The target was a bacterial response regulator.

Target sequence: MHQRRREKILLIDDDPDFVEATRVVLESGGYQVLTAYDGKEGLERVRKDNPDLVILDIIMPEEDGFKVCEALKADPKLSEIPVIILTSLSERWSEVTLSVTEGLKLEAEDYIDKPVEPEELLRRVEARLRGTPGSPEDEGKEG

Starting minibinder sequence: SMSLMEQIIDLADEIAELANEKGEEEEMFRRLRAYLHRLFDLNREARKAEKRGDEEKLRRKRRQIRDLIREVRAL

Structure prediction before any mutation:
């Protein structure tokens, strides 16, 4: 229990029901959550609000997720923000493979398939914010 | 010679081709998905080892990636 600041997480996903459900999970973990429903809004929020971590659904309409990836990688100030890719398994394997390869090129910190259990999502987020090798470190709650 | 990142991306493309050819069964789909996640994890660990200058771990992760390539090609 060394630091108790509210890390700022930006969630970029075009599904409003998923966004609301995921925001509730992340807020229950003590995080401040910002939301964006498309790539343009997502990039505006990254630049304006300087999040500590981005959760990105790379599979969004009109290739918006890929555009976010390109923009984050192209700007040295933004490329250091840890990114977790959280996306659905597509029936089209070309989309699955493309999302993995874009995550590799972006050097994303994690790649998670939907659905994900709330506790697992919180564990993954904490690990990437703390830089821990994937072990649970903190069982306390901040309240 | 190809960089490690280029080799990793090439493997992801090979997995995609296998999924298009052989991914109609639930078990094959699950196996190919597991390979993609393992590849992602190995790449992350290799990047961390390179940043720390941990050359022994980096060589180990590169070997694990090459082993993964061999395993996928045996499918």
């Amino acid at each position: 229990m060394h630091q108790r600041r509210r890390e700022k997480i930006l969630l970029i996903d075009d599904d409003p029901d998923f966004v609301e459900a995921t925001r509730v999970v992340l807020e229950s973990g003590g995080y401040q959550v910002l939301t964006a429903y498309d790539g343009k809004e997502g990039l505006e929020r990254v630049r304006k609000d300087n999040p500590d971590l981005v959760i990105l659904d790379i599979i969004m309409p009109e290739e918006d997720g890929f555009k976010v990836c390109e923009a984050l990688k192209a700007d040295p100030k933004l490329s250091e923000i840890p990114v977790i890719i959280l996306t659905s398994l597509s029936e089209r394997w070309s989309e699955v493979t493309l999302s993995v390869t874009e995550g590799l090129k972006l050097e994303a910190e994690d790649y998670i398939d939907k659905p994900v259990e709330p506790e697992e999502l919180l564990r993954r987020v904490e690990a990437r914010l703390r830089g821990t090798p994937g072990s649970p470190e903190d069982e306390g709650k901040e309240g | 010679s190809m960089s490690l990142m280029e080799q990793i991306i090439d493997l992801a493309d090979e997995i995609a081709e296998l999924a298009n050819e052989k991914g109609e069964e639930e078990e094959m789909f699950r196996r190919l998905r597991a390979y993609l996640h393992r590849l992602f994890d190995l790449n992350r660990e290799a990047r961390k080892a390179e940043k720390r200058g941990d050359e022994e771990k980096l060589r180990r992760k590169r070997r694990q990636i090459r082993d993964l390539i061999r395993e996928v090609r045996a499918l």

All structures and binding effects here were computed, not measured, and may be mistaken.

The first round changed the binder's aspartate 13 to glutamate, histidine 37 to proline and lysine 48 to arginine. The variant was inferior by the score to the starting design, which remained the baseline. His37 had rested against target Tyr111 and hydrogen-bonded to Asp113, whereas the other positions only grazed the target. The variant could not be placed reliably. Proline, which disrupts helices and cannot supply that bond, was the likeliest cause, though it was not tested alone.

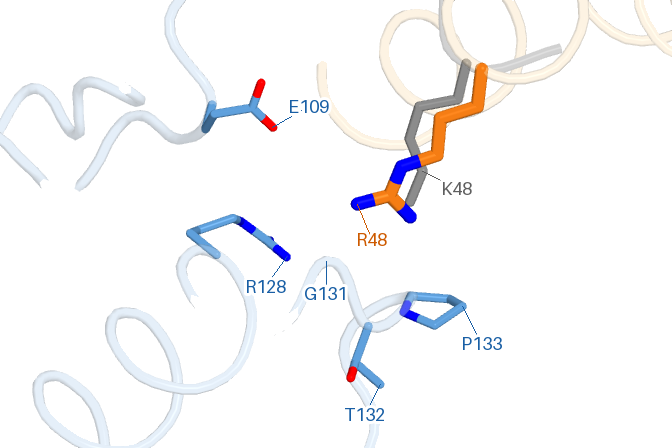
Lysine 48 (gray) to arginine (orange), overlaid on the earlier pose, with target Glu109, Arg128 and Gly131 in blue. In every panel, a dashed line is a polar contact in that particular model; the text counts only contacts that most of the models share.

Replacing phenylalanine 40 with isoleucine gave a design inferior by the score. The ring had lain across target Val100, Gly103, Leu104, Ala108, Asp110 and Tyr111, and without it no dependable binding arrangement emerged. Isoleucine is also hydrophobic, but its shorter, branched side chain probably could not cover so broad a patch.

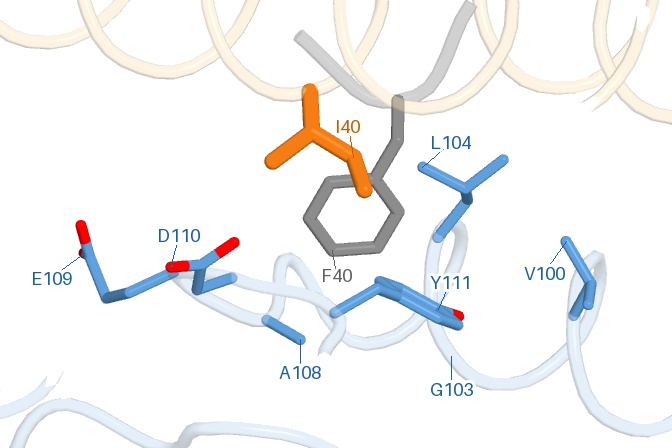
Phenylalanine 40 to isoleucine, with target Val100, Leu104 and Tyr111.

Next came arginine 47 to tyrosine, which was inferior by the score. The arginine had leaned on target Glu107 and hydrogen-bonded to the Ala108 backbone; with tyrosine, the binder's placement became uncertain. A stiff, neutral ring was presumably a poor substitute for a flexible, positive side chain beside this acidic loop.

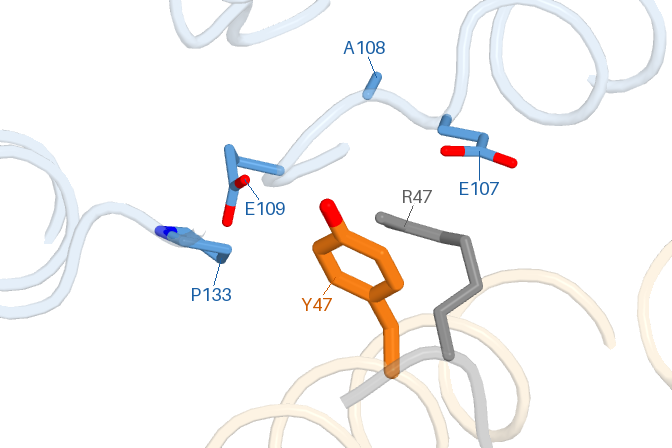
Arginine 47 to tyrosine, near target Glu107, Ala108, Glu109 and Pro133.

Round four combined alanine 16 to glycine, leucine 36 to methionine and asparagine 43 to glutamine. This design was superior by the score and became the baseline. Met36 kept leucine's contacts with target Trp93 and Val100 and also reached Thr97, which Ala16 had packed against but Gly16 only brushed. Flexible methionine may have used the room that glycine left. Gln43 stayed against target Leu104, now joined by binder Ile9. No single replacement could be credited.

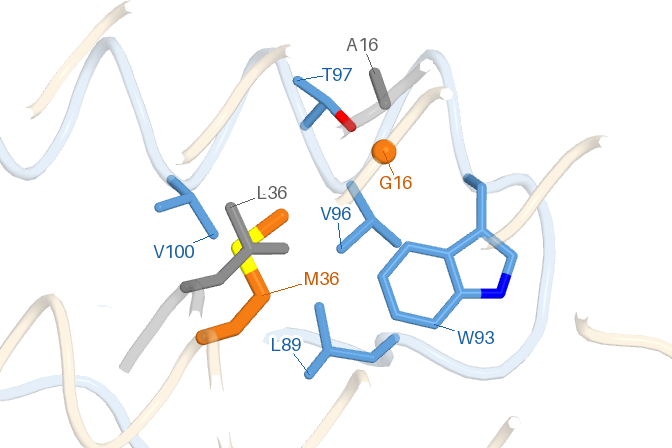
Leucine 36 to methionine and alanine 16 to glycine, with target Trp93, Thr97 and Val100.

With isoleucine 15 changed to valine, the binder was inferior by the score. Ile15 had scarcely met target Trp93, while Val15 packed against it and formed a hydrogen bond through its own backbone. However, binder Ile8 and Ile9 both lost contact with target Leu104, which may have outweighed the local gain.

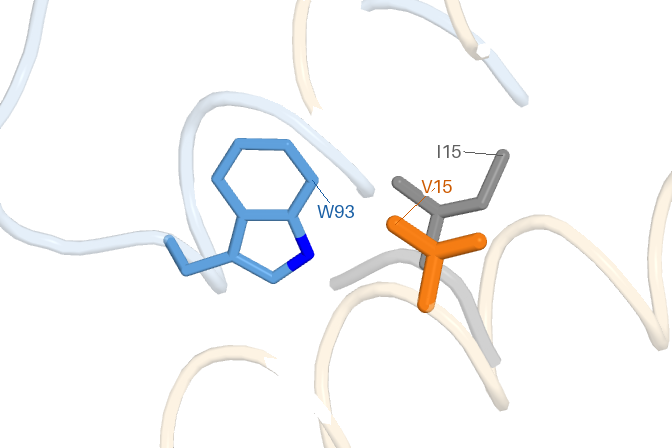
Isoleucine 15 to valine, beside target Trp93.

Arginine 47 to methionine proved inferior by the score. Methionine preserved the packing against target Glu107 but could not donate the hydrogen bond to the Ala108 backbone. Binder Ile9 also left target Leu104 and Lys105, and a new salt bridge from binder Lys51 to target Glu107 apparently did not compensate.

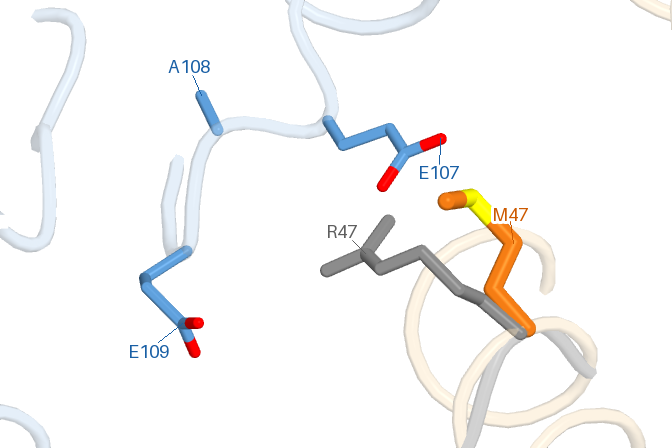
Arginine 47 to methionine, with target Glu107, Ala108 and Glu109.

Round seven paired arginine 44 to glutamine with arginine 47 to leucine, and the result was inferior by the score. Gln44 still touched target Glu109 but gave up arginine's hydrogen bond to that residue's backbone and its salt bridge with Asp110. It bonded instead to the target's Ala108 backbone, while Leu47 retained only the packing against Glu107. Removing positive charge from beside this acidic stretch was a plausible cost, although the replacements were not separated.

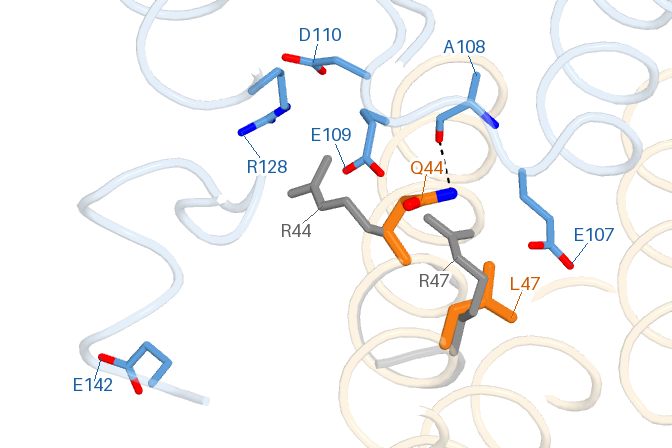
Arginine 44 to glutamine and arginine 47 to leucine, facing target Glu107 through Asp110.

Arginine 47 to tyrosine was then repeated on the current baseline and was again inferior by the score. Where arginine had engaged target Glu107 and Ala108, tyrosine yielded no trustworthy model of the complex. The replacements from round four had evidently not made the ring acceptable.

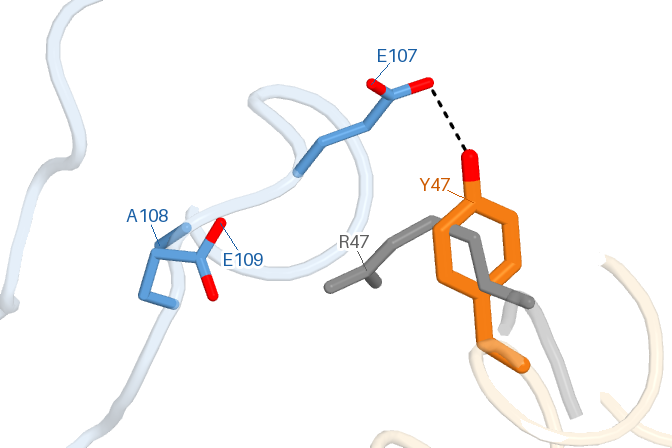
Arginine 47 to tyrosine, alongside target Glu107, Ala108 and Glu109.

Changing methionine 5 to asparagine made the design superior by the score, and it was carried forward. Met5 had only skimmed target Leu104, and Asn5 stayed similarly peripheral to Leu104 and Glu107. Elsewhere, binder Gln43 gained a hydrogen bond to the target's Leu104 backbone and contact with Glu107. Binder Phe40 settled onto target Val100 and away from Ala108 and Asp110, while binder Ile9 left Leu104. The benefit therefore seemed indirect, perhaps from a change in how the helices sat.

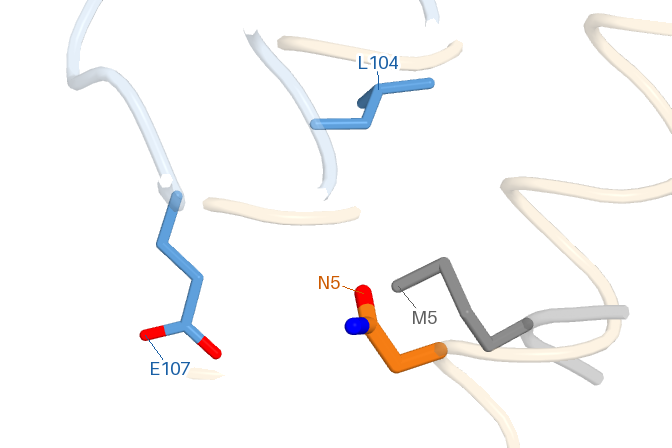
Methionine 5 to asparagine, near target Leu104 and Glu107.

In round ten, glutamine 43 to tyrosine was far inferior by the score. Glutamine had fitted against target Leu104 and Glu107 with its amide bonded to the backbone, but the variant had no credible pose. The bulky ring probably could not reproduce that close fit.

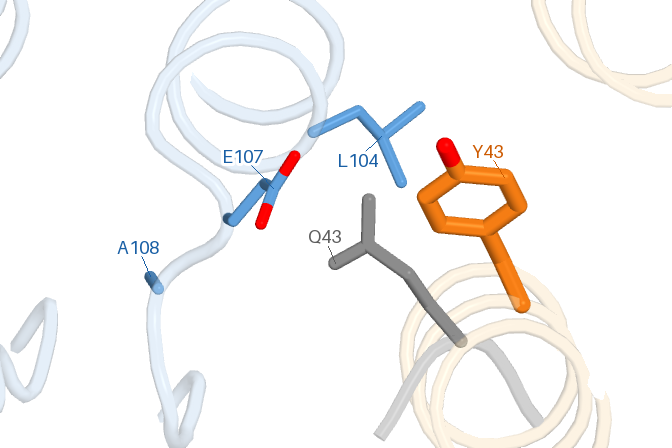
Glutamine 43 to tyrosine, with target Leu104, Glu107 and Ala108.

Asparagine 5 to histidine and lysine 48 to arginine were together inferior by the score. His5 remained at the fringe. Arg48, unlike the loosely placed lysine, formed a salt bridge with target Glu109, but it also approached the positive Arg128, so repulsion may have offset the attraction. Binder Phe40 traded target Val100 for Ala108, and binder Ile9 regained Leu104, partly reversing the shifts of round nine. Either replacement could have been responsible.

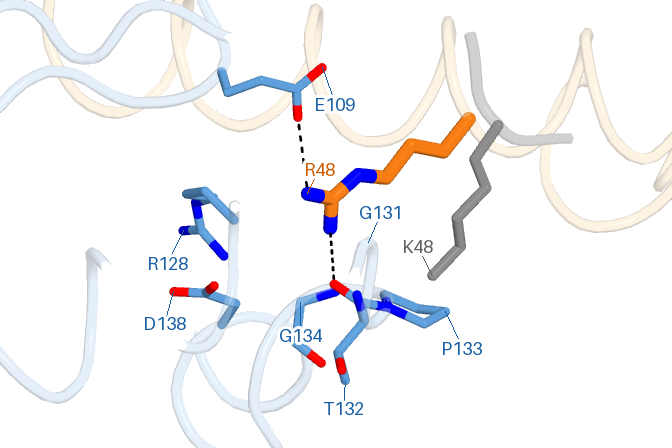
Lysine 48 to arginine, among target Glu109, Arg128, Gly131 and Thr132.

Round twelve changed phenylalanine 29 to arginine and isoleucine 65 to leucine. Superior by the score, this pair entered the baseline. Arg29 preserved the packing against target Trp93 and added a hydrogen bond to the Glu91 backbone, although binder Arg33 lost its salt bridge with target Asp113. Arginine can lie along an aromatic ring while its tip donates hydrogen bonds. Position 65 had no lasting target contact before or after, making Arg29 the likelier, but unproven, contributor.

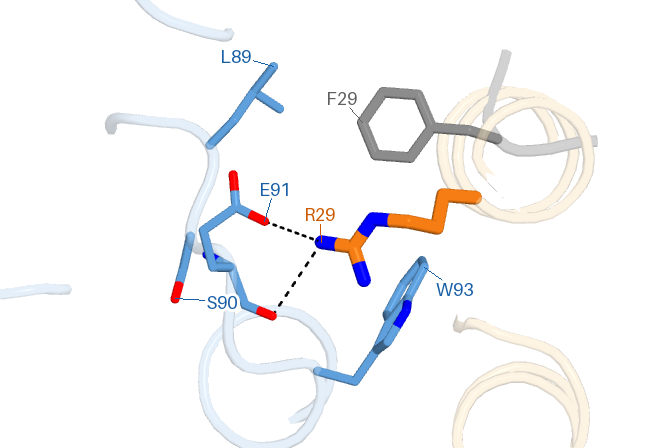
Phenylalanine 29 to arginine, with target Leu89, Ser90, Glu91 and Trp93.

Leucine 39 to tryptophan left the binder far inferior by the score. Leucine had made only glancing contact with target Leu104, yet the variant could not be positioned with confidence. Lost contacts hardly explained this; the large ring may have crowded the interface or the binder's own helices.

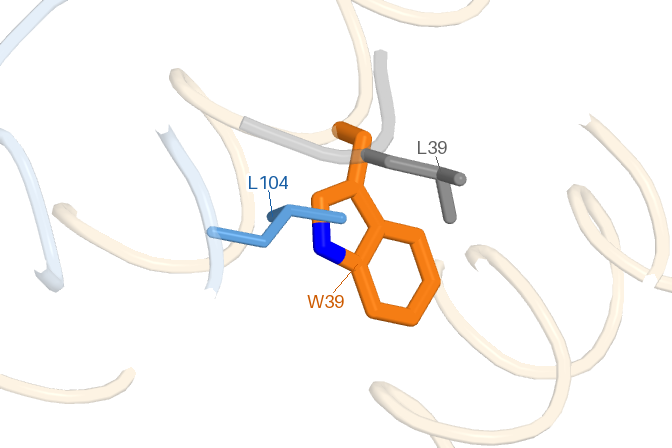
Leucine 39 to tryptophan, beside target Leu104.

The next round brought alanine 19 to leucine, methionine 36 to isoleucine and arginine 60 to glutamate. The variant was roughly level by the score, and the baseline stood. Leu19 touched target Trp93 as alanine had, and position 60 stayed off the interface. Ile36 kept target Val100 but lost Trp93 and Thr97. Binder Leu32 also left Trp93, and binder Arg29 lost its bond to Glu91. The larger Leu19 might have compensated, but the contacts did not explain the tie.

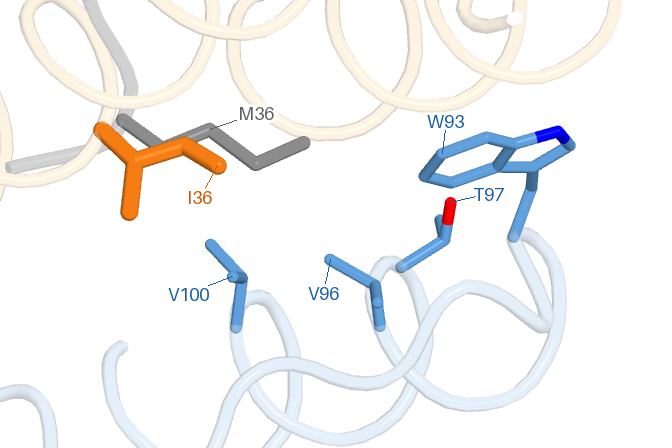
Methionine 36 to isoleucine, with target Trp93, Val96, Thr97 and Val100.

When arginine 44 was changed to glutamate, the design was far inferior by the score. Arginine had packed against target Glu109 and Arg128 and bonded to the Glu109 backbone, despite sharing Arg128's charge. Glutamate lost these contacts and put a negative charge beside Glu109, a likely source of repulsion. The bond from binder Arg29 to target Glu91 disappeared too.

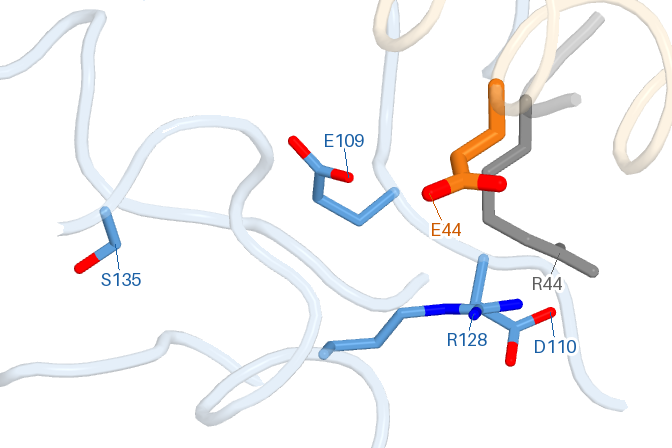
Arginine 44 to glutamate, near target Glu109, Asp110 and Arg128.

Arginine 33 to isoleucine was superior by the score and was kept. Isoleucine maintained the packing against target Leu89 and Trp93 but dropped the hydrogen bond to the Ser90 backbone, which binder Arg29 took over in place of its bond to Glu91. Binder His37 no longer rested on target Tyr111. With Arg33's salt bridge already gone, a compact nonpolar residue probably suited these hydrophobic neighbors better.

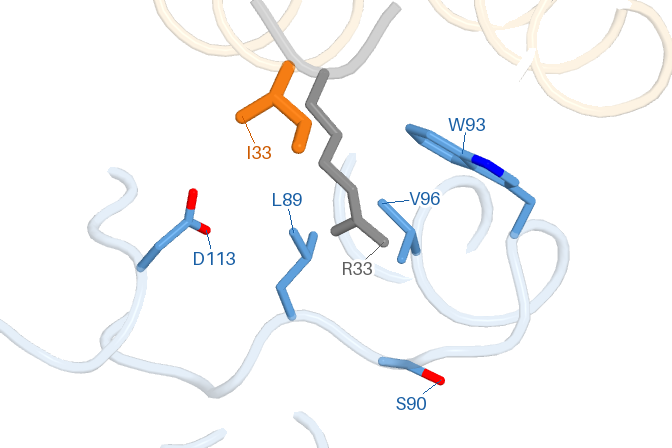
Arginine 33 to isoleucine, with target Leu89, Ser90, Trp93 and Asp113.

That design was the best overall, far superior to the start by the score, and its interface was predicted with confidence. It carried methionine 5 to asparagine, alanine 16 to glycine, phenylalanine 29 to arginine, arginine 33 to isoleucine, leucine 36 to methionine, asparagine 43 to glutamine and isoleucine 65 to leucine.

Final sequence: SMSLNEQIIDLADEIGELANEKGEEEEMRRRLIAYMHRLFDLQREARKAEKRGDEEKLRRKRRQLRDLIREVRAL

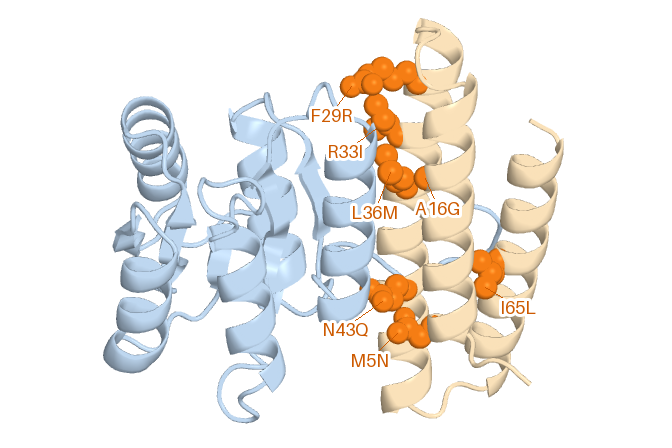
The final complex, with the target pale blue, the binder pale orange and side chains that differ from the start as orange spheres.

For this target, the predictions favored a binder whose second helix laid nonpolar side chains along the hydrophobic surface: isoleucine at 33 against target Leu89 and Trp93, methionine at 36 against Trp93 and Val100, and phenylalanine at 40 across Val100, Gly103, Leu104 and Tyr111. Isoleucine at 36 was tolerated in one combination. Binder Ala19 and Leu32 helped surround target Trp93, while binder Ile8 and Ile9 covered Leu104 and Lys105.

Around that center, the predictions favored polar side chains able to form hydrogen bonds, often to the target's backbone: binder Arg29 to target Ser90, Gln43 to Leu104 and Arg44 to Glu109, with His37 reaching Asp113. The target's acidic loop suited arginine at both 44 and 47, the latter ending in a salt bridge with Glu109. At the edge, asparagine was preferred to methionine at 5, and isoleucine to valine at 15. The predictions argued against large rings at binder positions 39, 43 and 47, negative charge at 44, neutral residues at 47, loss of the ring at 40 and, less certainly, proline at 37 and arginine at 48.